Biochemist: The target is the Thoeris protein ThsB, a TIR-like domain-containing protein from Archaea.

Target sequence: MCMRKIRLFISHAWDYNKQYYNLVRLLEERPYFDFYNHSVPKHDPLDARTVKELEERLRNQMGNCHVVLVIAGVYPTYRDWIKKEITMAKGYGKPIIGVRPRGQVRISQIVQDNADKIVGWTADSVVSAIREVLS

Starting minibinder: SIAEEVERILKKLASPEAQKEVEKIVEKLKGNPEMLKEIRDILRKVENSPLGSEKAFNALGTALMILPRLGIMSPEVMENIRENYREMVAQ

Co-folded model of the target and the binder:
């Protein structure tokens, strides 16, 4: 049985900047889960000359991913951009997993309406959800 | 110039320890003139909107989404600007 490297698009929003990096580390530390994170700016910068071209590069990057992860909360400043990312994912038919931050966090309507699964903030829950939506 | 305006606004948004990194970001943006102009327009919305308003937060969030994805702004500088802006709002 071969382990496959799963291509993830992990939404990186200003509203959850610290949680984004904590989520990435949580998954990197999980044994027997091998993945590639397309949304890490340092490792995969987008070559774009305009905002429109940046959106096209992001759309292409998402098209190459197997699963989209979004942090399942409200987005007071990333509101317009999270909608664009969700729309791109839906257009490609990519599974969307919402990951709830620890503590009491309200879930935005757009995540509730569009996520295929919403799970808690543990590596096991996230990896299980990823494997389930890809099965 | 467009670059000088972008630098001026970003330096206001960043704390003193990030000033040199802002200069590096602007220097890299000079090689991307159409994006430089778009970033200028976004940053004008931050400057021209009331401090802490929804418009200012949305415009700043847009800039902080774009610049790191171009590979020219580190997560540390992004967080510096985020925190410095929140402190400006609290004053």
């Amino acid at each position: 049985m071969c382990m496959r490297k799963i291509r993830l698009f992990i939404s990186h929003a200003w509203d959850y900047n610290k949680q984004y990096y904590n989520l990435v580390r949580l998954l990197e530390e999980r044994p027997y889960f091998d993945f590639y994170n397309h949304s890490v700016p340092k490792h995969d910068p987008l070559d774009a000359r305009t905002v429109k071209e940046l959106e096209e590069r992001l759309r292409n990057q998402m098209g190459n991913c197997h699963v989209v992860l979004v942090i399942a909360g409200v987005y007071p400043t990333y509101r317009d951009w999270i909608k664009k990312e969700i729309t791109m994912a839906k257009g490609y038919g990519k599974p969307i997993i919402g990951v709830r931050p620890r503590g009491q966090v309200r879930i935005s309507q757009i995540v509730q309406d569009n996520a295929d699964k919403i799970v808690g903030w543990t590596a096991d829950s996230v990896v299980s959800a990823i494997r389930e939506v890809l099965s | 110039s467009i670059a000088e305006e972008v630098e001026r606004i970003l330096k206001k948004l960043a704390s003193p320890e990030a000033q040199k990194e802002v200069e590096k970001i602007v220097e890299k943006l000079k090689g991307n003139p159409e994006m430089l102009k778009e970033i200028r327009d976004i940053l004008r919305k931050v400057e021209n909107s009331p401090l802490g308003s929804e418009k200012a937060f949305n415009a700043l969030g847009t800039a902080l989404m774009i610049l790191p994805r171009l590979g020219i702004m580190s997560p540390e500088v992004m967080e510096n600007i985020r925190e410095n802006y929140r402190e400006m709002v609290a004053q």

Structural biologist: Every structure and binding outcome here is predicted by a model, and none is measured.

Biochemist: With the starting design as the reference, what does L70K do in the binder's fourth helix?

Structural biologist: It is computed to be strongly unfavorable. Binder L70 only grazes target P45, L46, A48 and L54, yet the lysine variant has no reliable binding pose. A charge is probably hard to accommodate among those nonpolar residues.

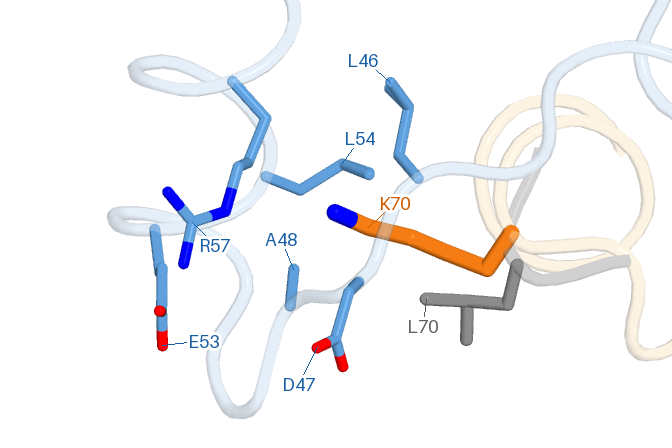
L70K overlaid on the reference pose, with the old side chain gray, the new one orange, and target residues including L46, A48 and L54 blue. The close-ups each come from a single predicted structure, whose polar contacts are dashed; the discussion ignores those that don't recur across predictions.

Biochemist: And alanine at the same position, L70A?

Structural biologist: That too is computed to be very unfavorable, and again the binder cannot be placed with confidence. Alanine adds no charge, which suggests that leucine's hydrophobic bulk matters, either against the target or within the binder.

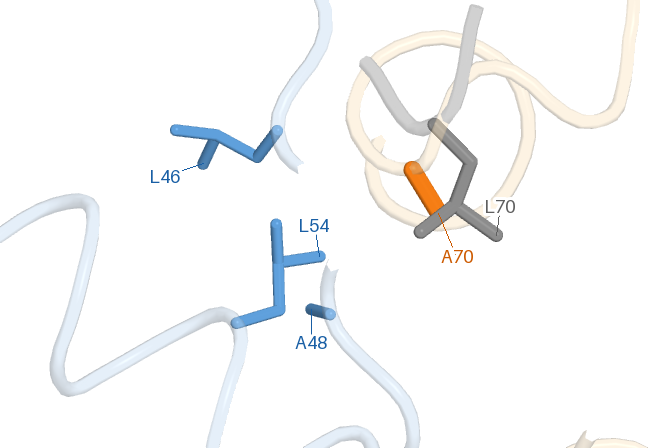
L70A beside target L46, A48 and L54.

Biochemist: What about P68L, also in helix 4?

Structural biologist: P68L is computed to be favorable and becomes the reference. The proline only brushes target P41, whereas leucine rests against target H12. Binder M65 also gains H12, and binder I72 and M78 reach target P45 and W14, respectively. In exchange, M65 leaves target L54 and binder R69 loses its backbone hydrogen bond to target L46. Removing a proline may also make the helix more regular.

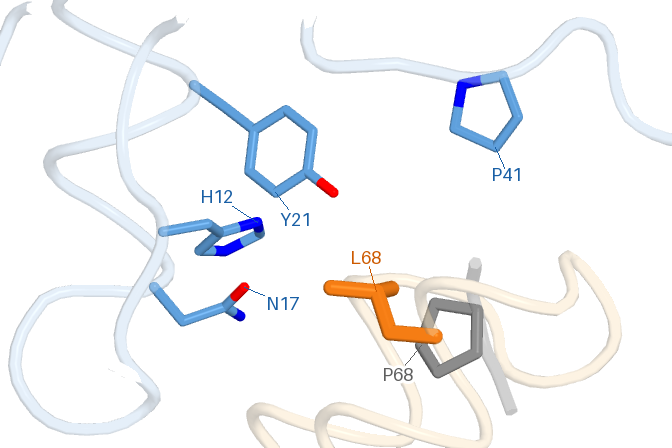
P68L with target H12, N17, Y21 and P41.

Biochemist: How does E34H/M35T/I66S fare, across helices 3 and 4?

Structural biologist: The computed effect is strongly unfavorable. Binder M35 lies along target R49, T50 and V51; threonine hydrogen-bonds to the R49 backbone but gives up that packing. Binder I66 covers target V51 and L54, while serine reaches only V51. Although binder H34 settles against target T50, the lost nonpolar surface plausibly outweighs it. No single substitution can be blamed.

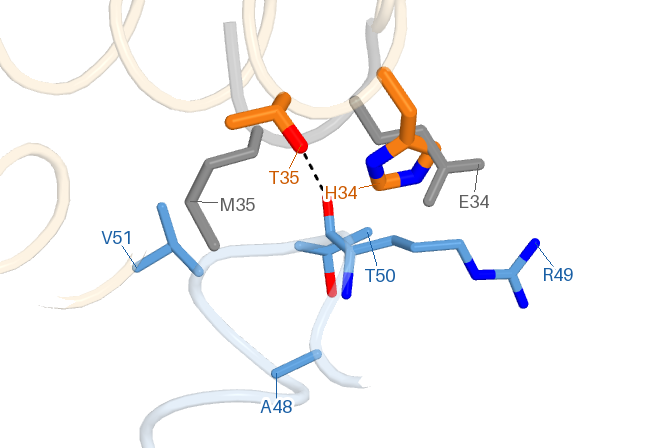
M35T and E34H along target A48, R49, T50 and V51.

Biochemist: What happens with E38P/M65G/R86A?

Structural biologist: This variant is computed to be highly unfavorable, with no dependable pose. In the reference, binder E38 lies against target T50 and V51 and hydrogen-bonds to the V51 backbone, binder M65 meets target H12 and A13, and binder R86 has no stable target contact. Proline and glycine remove the contacting side chains and both tend to destabilize helices, so either could contribute.

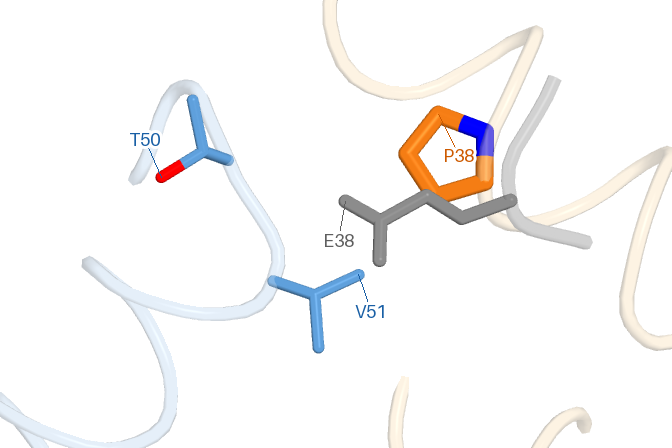
E38P next to target T50 and V51.

Biochemist: Suppose position 70 takes an aromatic ring, L70W?

Structural biologist: That is computed to be unfavorable. The reference leucine sits against target A48, while tryptophan contacts target P45, L46 and L54 and hydrogen-bonds to the L46 and A48 backbones. These richer contacts do not explain the decline.

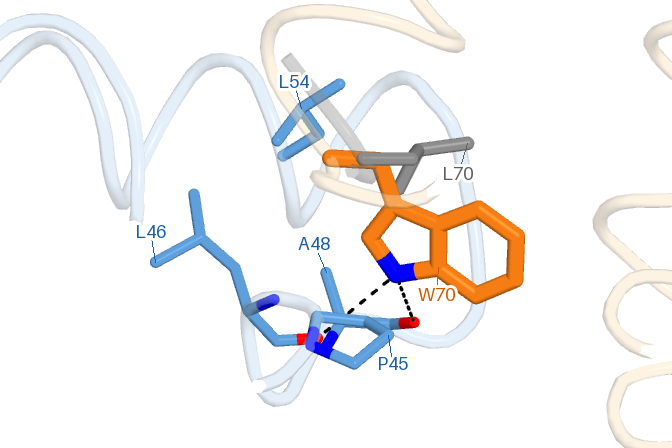
L70W among target P45, L46, A48 and L54.

Biochemist: And N32E/E38H/M78I?

Structural biologist: It is computed to be very unfavorable, and its placement on the target is uncertain. In the reference, binder loop residue N32 hydrogen-bonds to the backbone of target A48, binder E38 to that of target V51, and binder M78 touches target W14 and N17. Glutamate lacks asparagine's side-chain hydrogen-bond donor, one possible cause among several.

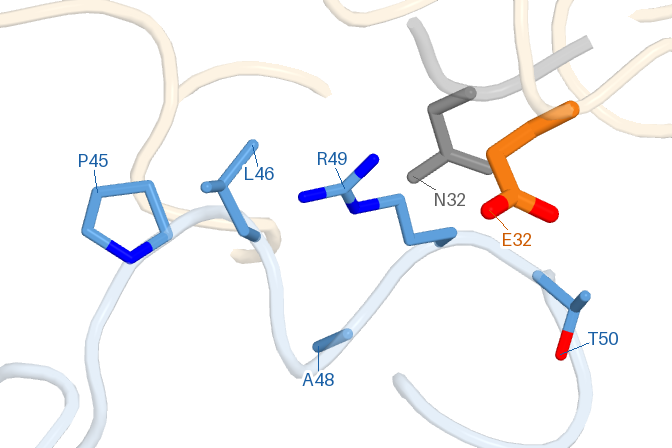
N32E near target L46, A48 and R49.

Biochemist: What is the result for M35Q/E54K/L60Y?

Structural biologist: The computed result is sharply unfavorable, without a trustworthy pose. The variant makes binder position 35 more polar beside target R49 to V51, and enlarges binder L60, which leans on target W14. Binder E54 has no steady partner in this reference, but pairs with target R79 in the starting design, so lysine might be repelled. These effects cannot be separated.

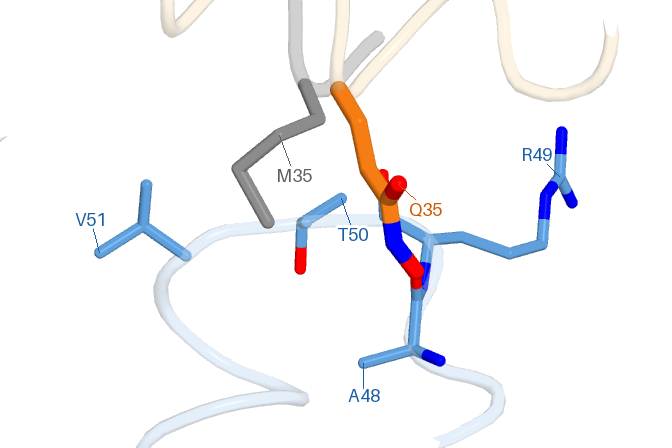
M35Q beside target A48, R49, T50 and V51.

Biochemist: What does L64G do in helix 4?

Structural biologist: It is computed to be roughly neutral, so the reference keeps leucine. Glycine retains only a faint version of leucine's contact with target W14. Binder F57 also loses W14, and binder R69 trades its salt bridge with target E85 for a hydrogen bond to target Q61. This packing against W14 appears dispensable.

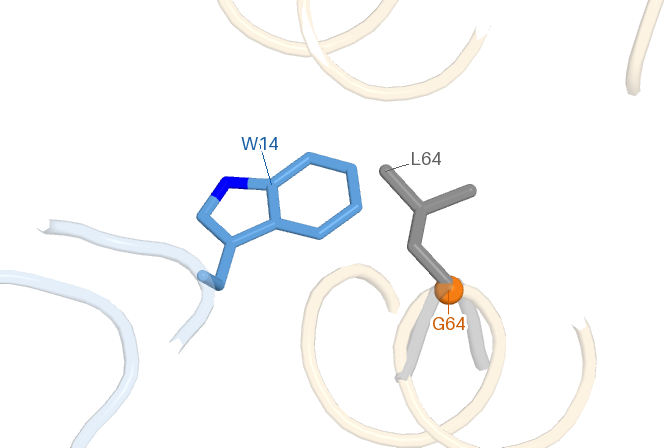
L64G with target W14.

Biochemist: And G31F, in helix 2?

Structural biologist: Essentially no change is computed, and it is not carried forward. Glycine and phenylalanine both merely skim target L46, so the ring finds little to engage. Binder G61 gains a backbone hydrogen bond to target Y78 without evident benefit.

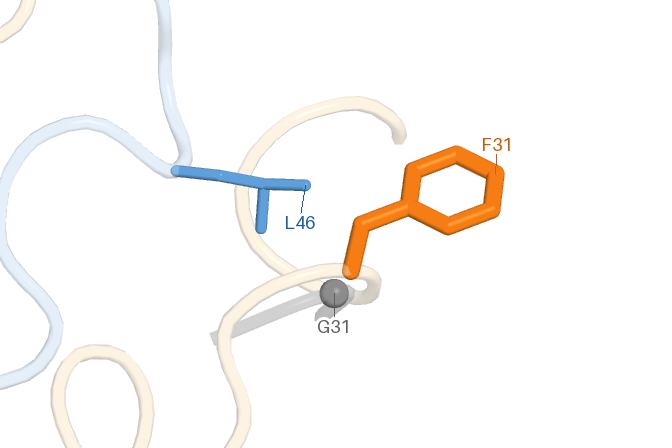
G31F near target L46.

Biochemist: What about a charge reversal in helix 5, E79K?

Structural biologist: That is computed to be about neutral, and glutamate stays. Binder E79 hydrogen-bonds to target N17 and touches K18, while lysine holds no lasting contact. Elsewhere, binder L68 shifts from target H12 to P41, and binder R69 regains its backbone bond to target L46. The glutamate's contacts may be worth little, or the rearrangement may compensate.

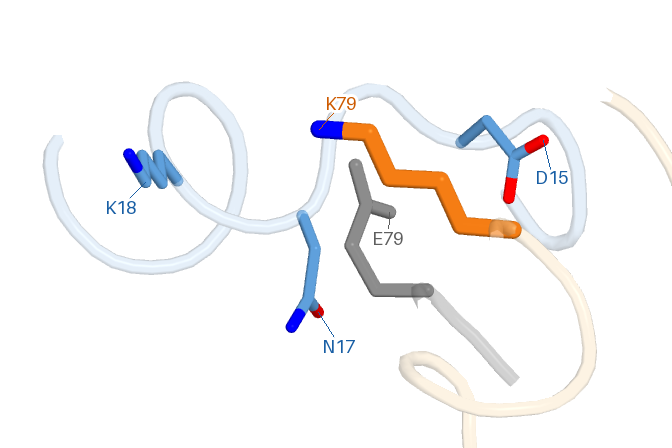
E79K with target D15, N17 and K18.

Biochemist: Back in helix 4, how does R69Y compare?

Structural biologist: R69Y is computed to be strongly favorable and joins P68L in the reference. Arginine lies against target L54 and L58 and forms a salt bridge with E85. Tyrosine keeps both leucines, adds target V40, L46 and W81, hydrogen-bonds to E85, and pairs its backbone with that of L46.

A ring tipped with a hydroxyl seems well suited to this largely hydrophobic pocket, since it can satisfy the glutamate without burying another charge. Binder T62 also gains target W81, and binder R82 bonds to the backbone of target D15, while binder F57 and L60 leave target W14.

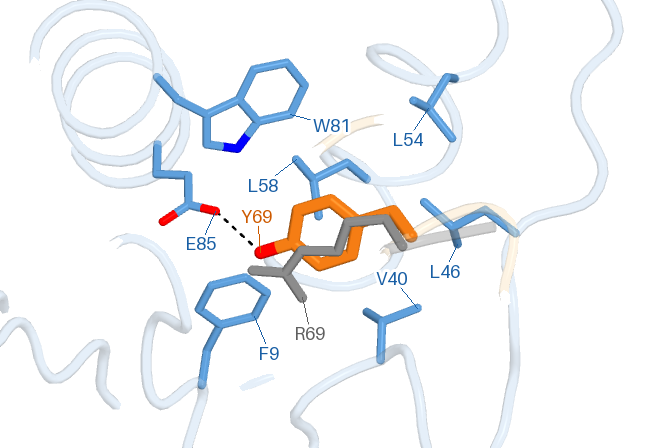
R69Y among target F9, V40, L46, L54, L58, W81 and E85.

Biochemist: What follows from E76D, in helix 5?

Structural biologist: Its computed effect is neutral, leaving the reference as it is. Glutamate hardly reaches target N17, and the shorter aspartate has no persistent contact, so there is apparently little at stake.

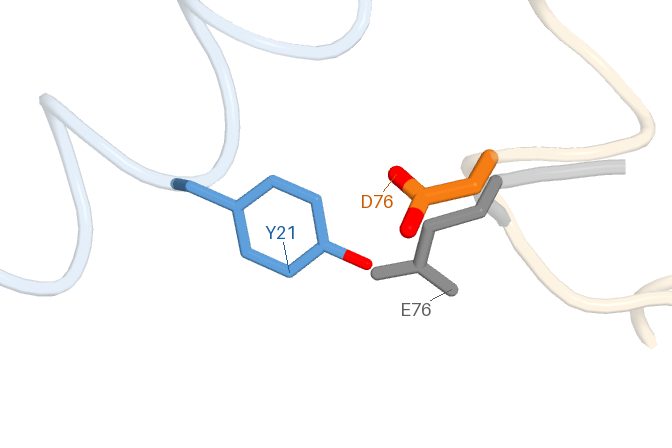
E76D with target Y21.

Biochemist: And the combination N58H/T62F/R82Y?

Structural biologist: Together they are computed to be unfavorable. Binder N58 rests on target D80, which histidine only brushes. Phenylalanine at binder position 62 keeps target W81 and adds V51. Binder R82 contacts target D15, T77 and Y78; tyrosine still hydrogen-bonds to D15 but loses Y78. A looser fit around target Y78 to D80 may be responsible, though no substitution is isolated.

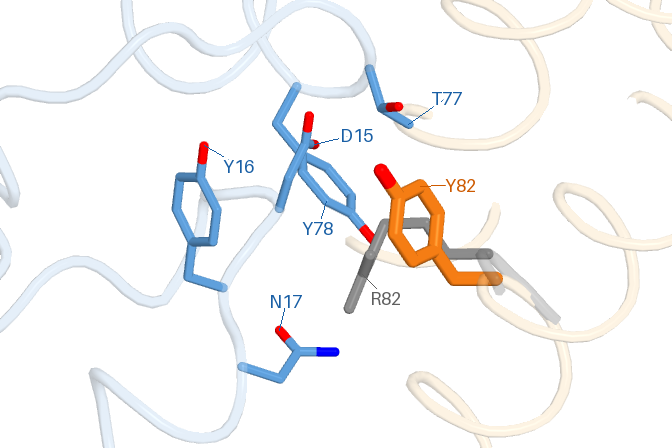
R82Y beside target D15, T77 and Y78.

Biochemist: How about E54D/N58Q/I66V, all in helix 4?

Structural biologist: This set is computed to be favorable, and all three enter the reference. Where binder N58 simply touches target D80, the longer glutamine hydrogen-bonds to the backbones of target P76, R79 and D80 and lies against the latter two. Binder D54 preserves the salt bridge to target R79, and binder V66 preserves contact with target V51, L54 and W81. Binder R82 also gains a salt bridge with target D15. Glutamine's reach is an attractive explanation, but the credit belongs to the set.

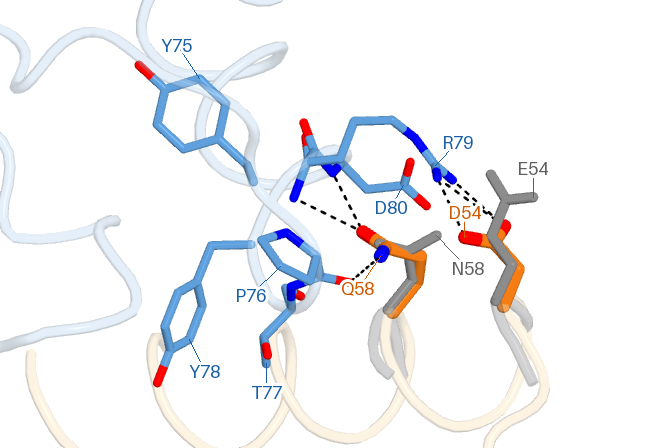
N58Q and E54D along target Y75 to D80.

Biochemist: What does the neighboring F57I do?

Structural biologist: It is computed to be strongly unfavorable. Both side chains contact target T77, but the surroundings shift: binder Q58 moves a hydrogen bond from the backbone of target P76 to T77, binder T62 loses target W81, and binder L68 loses target P41. The flat ring may seat the helix in a way that branched isoleucine cannot.

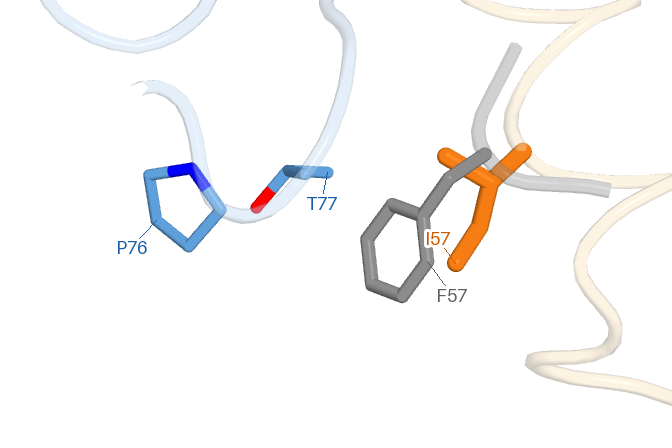
F57I next to target P76 and T77.

Biochemist: And E34I/M65L/L70I?

Structural biologist: The computed outcome is unfavorable. Binder position 34 still only skims target R49 and T50, binder L65 keeps target H12, A13, Y78 and W81, and binder I70 keeps target L54. Nearby, binder L68 loses target P41, and binder Y69 exchanges packing against target L46 for V40. Side-chain shape may matter, but such similar contacts offer no clear explanation.

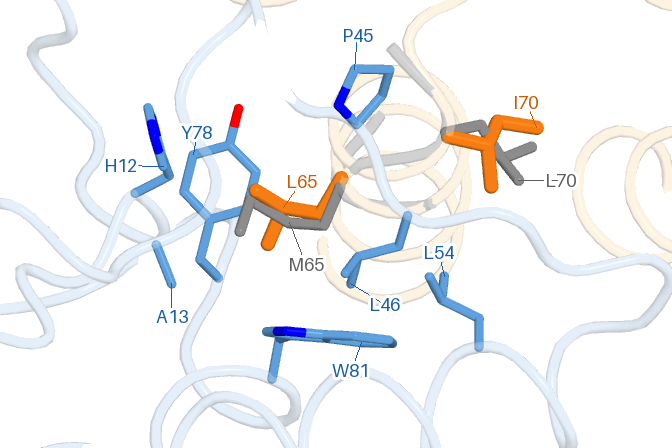
M65L and L70I with target residues including H12, L54, Y78 and W81.

Biochemist: What happens with M65K/V66E/Y69L?

Structural biologist: It is computed to be highly unfavorable, and no credible pose emerges. In the reference, these binder residues all touch target W81, with V66 and Y69 also against target L54. The variant brings charges to that hydrophobic surface and removes the hydroxyl that can bond to target E85, either of which could be costly.

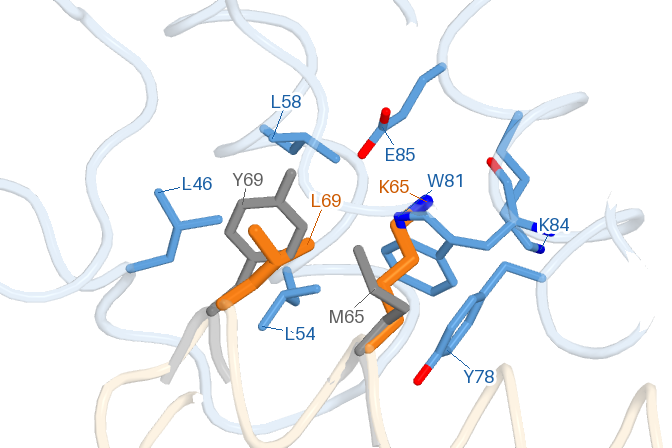
Y69L and M65K overlaid on the reference pose, near target L54, Y78, W81 and E85.

Biochemist: And F57K?

Structural biologist: A large unfavorable change is computed. Lysine, like phenylalanine, touches target T77, but binder Q58 loses its hydrogen bonds to the backbones of target P76 and R79, along with its packing against R79. As with isoleucine, this suggests that the ring helps position its neighbor.

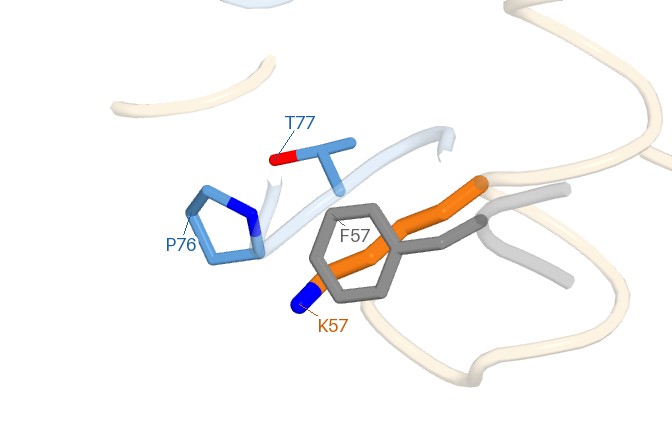
F57K beside target P76 and T77.

Biochemist: Which design is best overall?

Structural biologist: The one carrying E54D/N58Q/I66V/P68L/R69Y. It is computed to be far more favorable than the start, with a confidently predicted interface.

Final sequence: SIAEEVERILKKLASPEAQKEVEKIVEKLKGNPEMLKEIRDILRKVENSPLGSDKAFQALGTALMVLLYLGIMSPEVMENIRENYREMVAQ

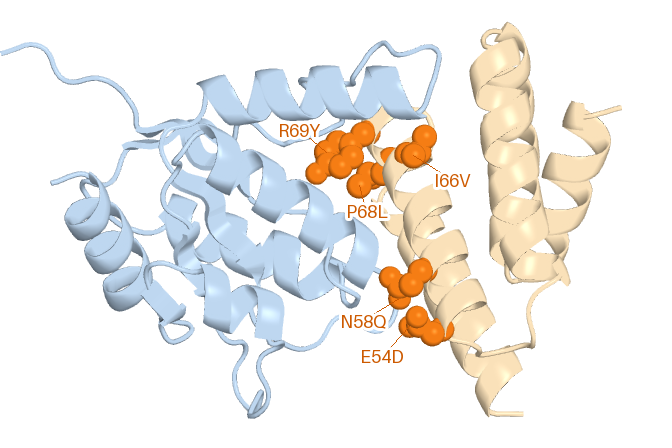
The final complex, with the target pale blue, the binder pale orange, and side chains that differ from the start as orange spheres.

Biochemist: So what does this target want from a binder?

Structural biologist: The predictions favor a hydrophobic face on helix 4, centered on a tyrosine at binder position 69 that sits among target F9, L46, L54, L58 and W81 and hydrogen-bonds to E85. Around it, they favor leucines at binder positions 68 and 70, with methionine retained at 65 and a branched nonpolar residue at 66.

Further along, they favor binder F57 against target T77, alongside a glutamine at 58 bonding to the target backbone and an acid at 54 facing target R79. On the flanks, binder N32, M35 and E38 hold target A48 to V51, and binder R82 pairs with target D15, although the evidence for these, and for binder positions 54, 58, 65 and 66, comes only from combined substitutions.

Binder positions 31, 64, 76 and 79 tolerate the changes tried. The predictions argue against replacing binder F57 or L70 and, less specifically, against polar or charged residues at binder positions 35, 65 and 66, or proline within the contacting helices.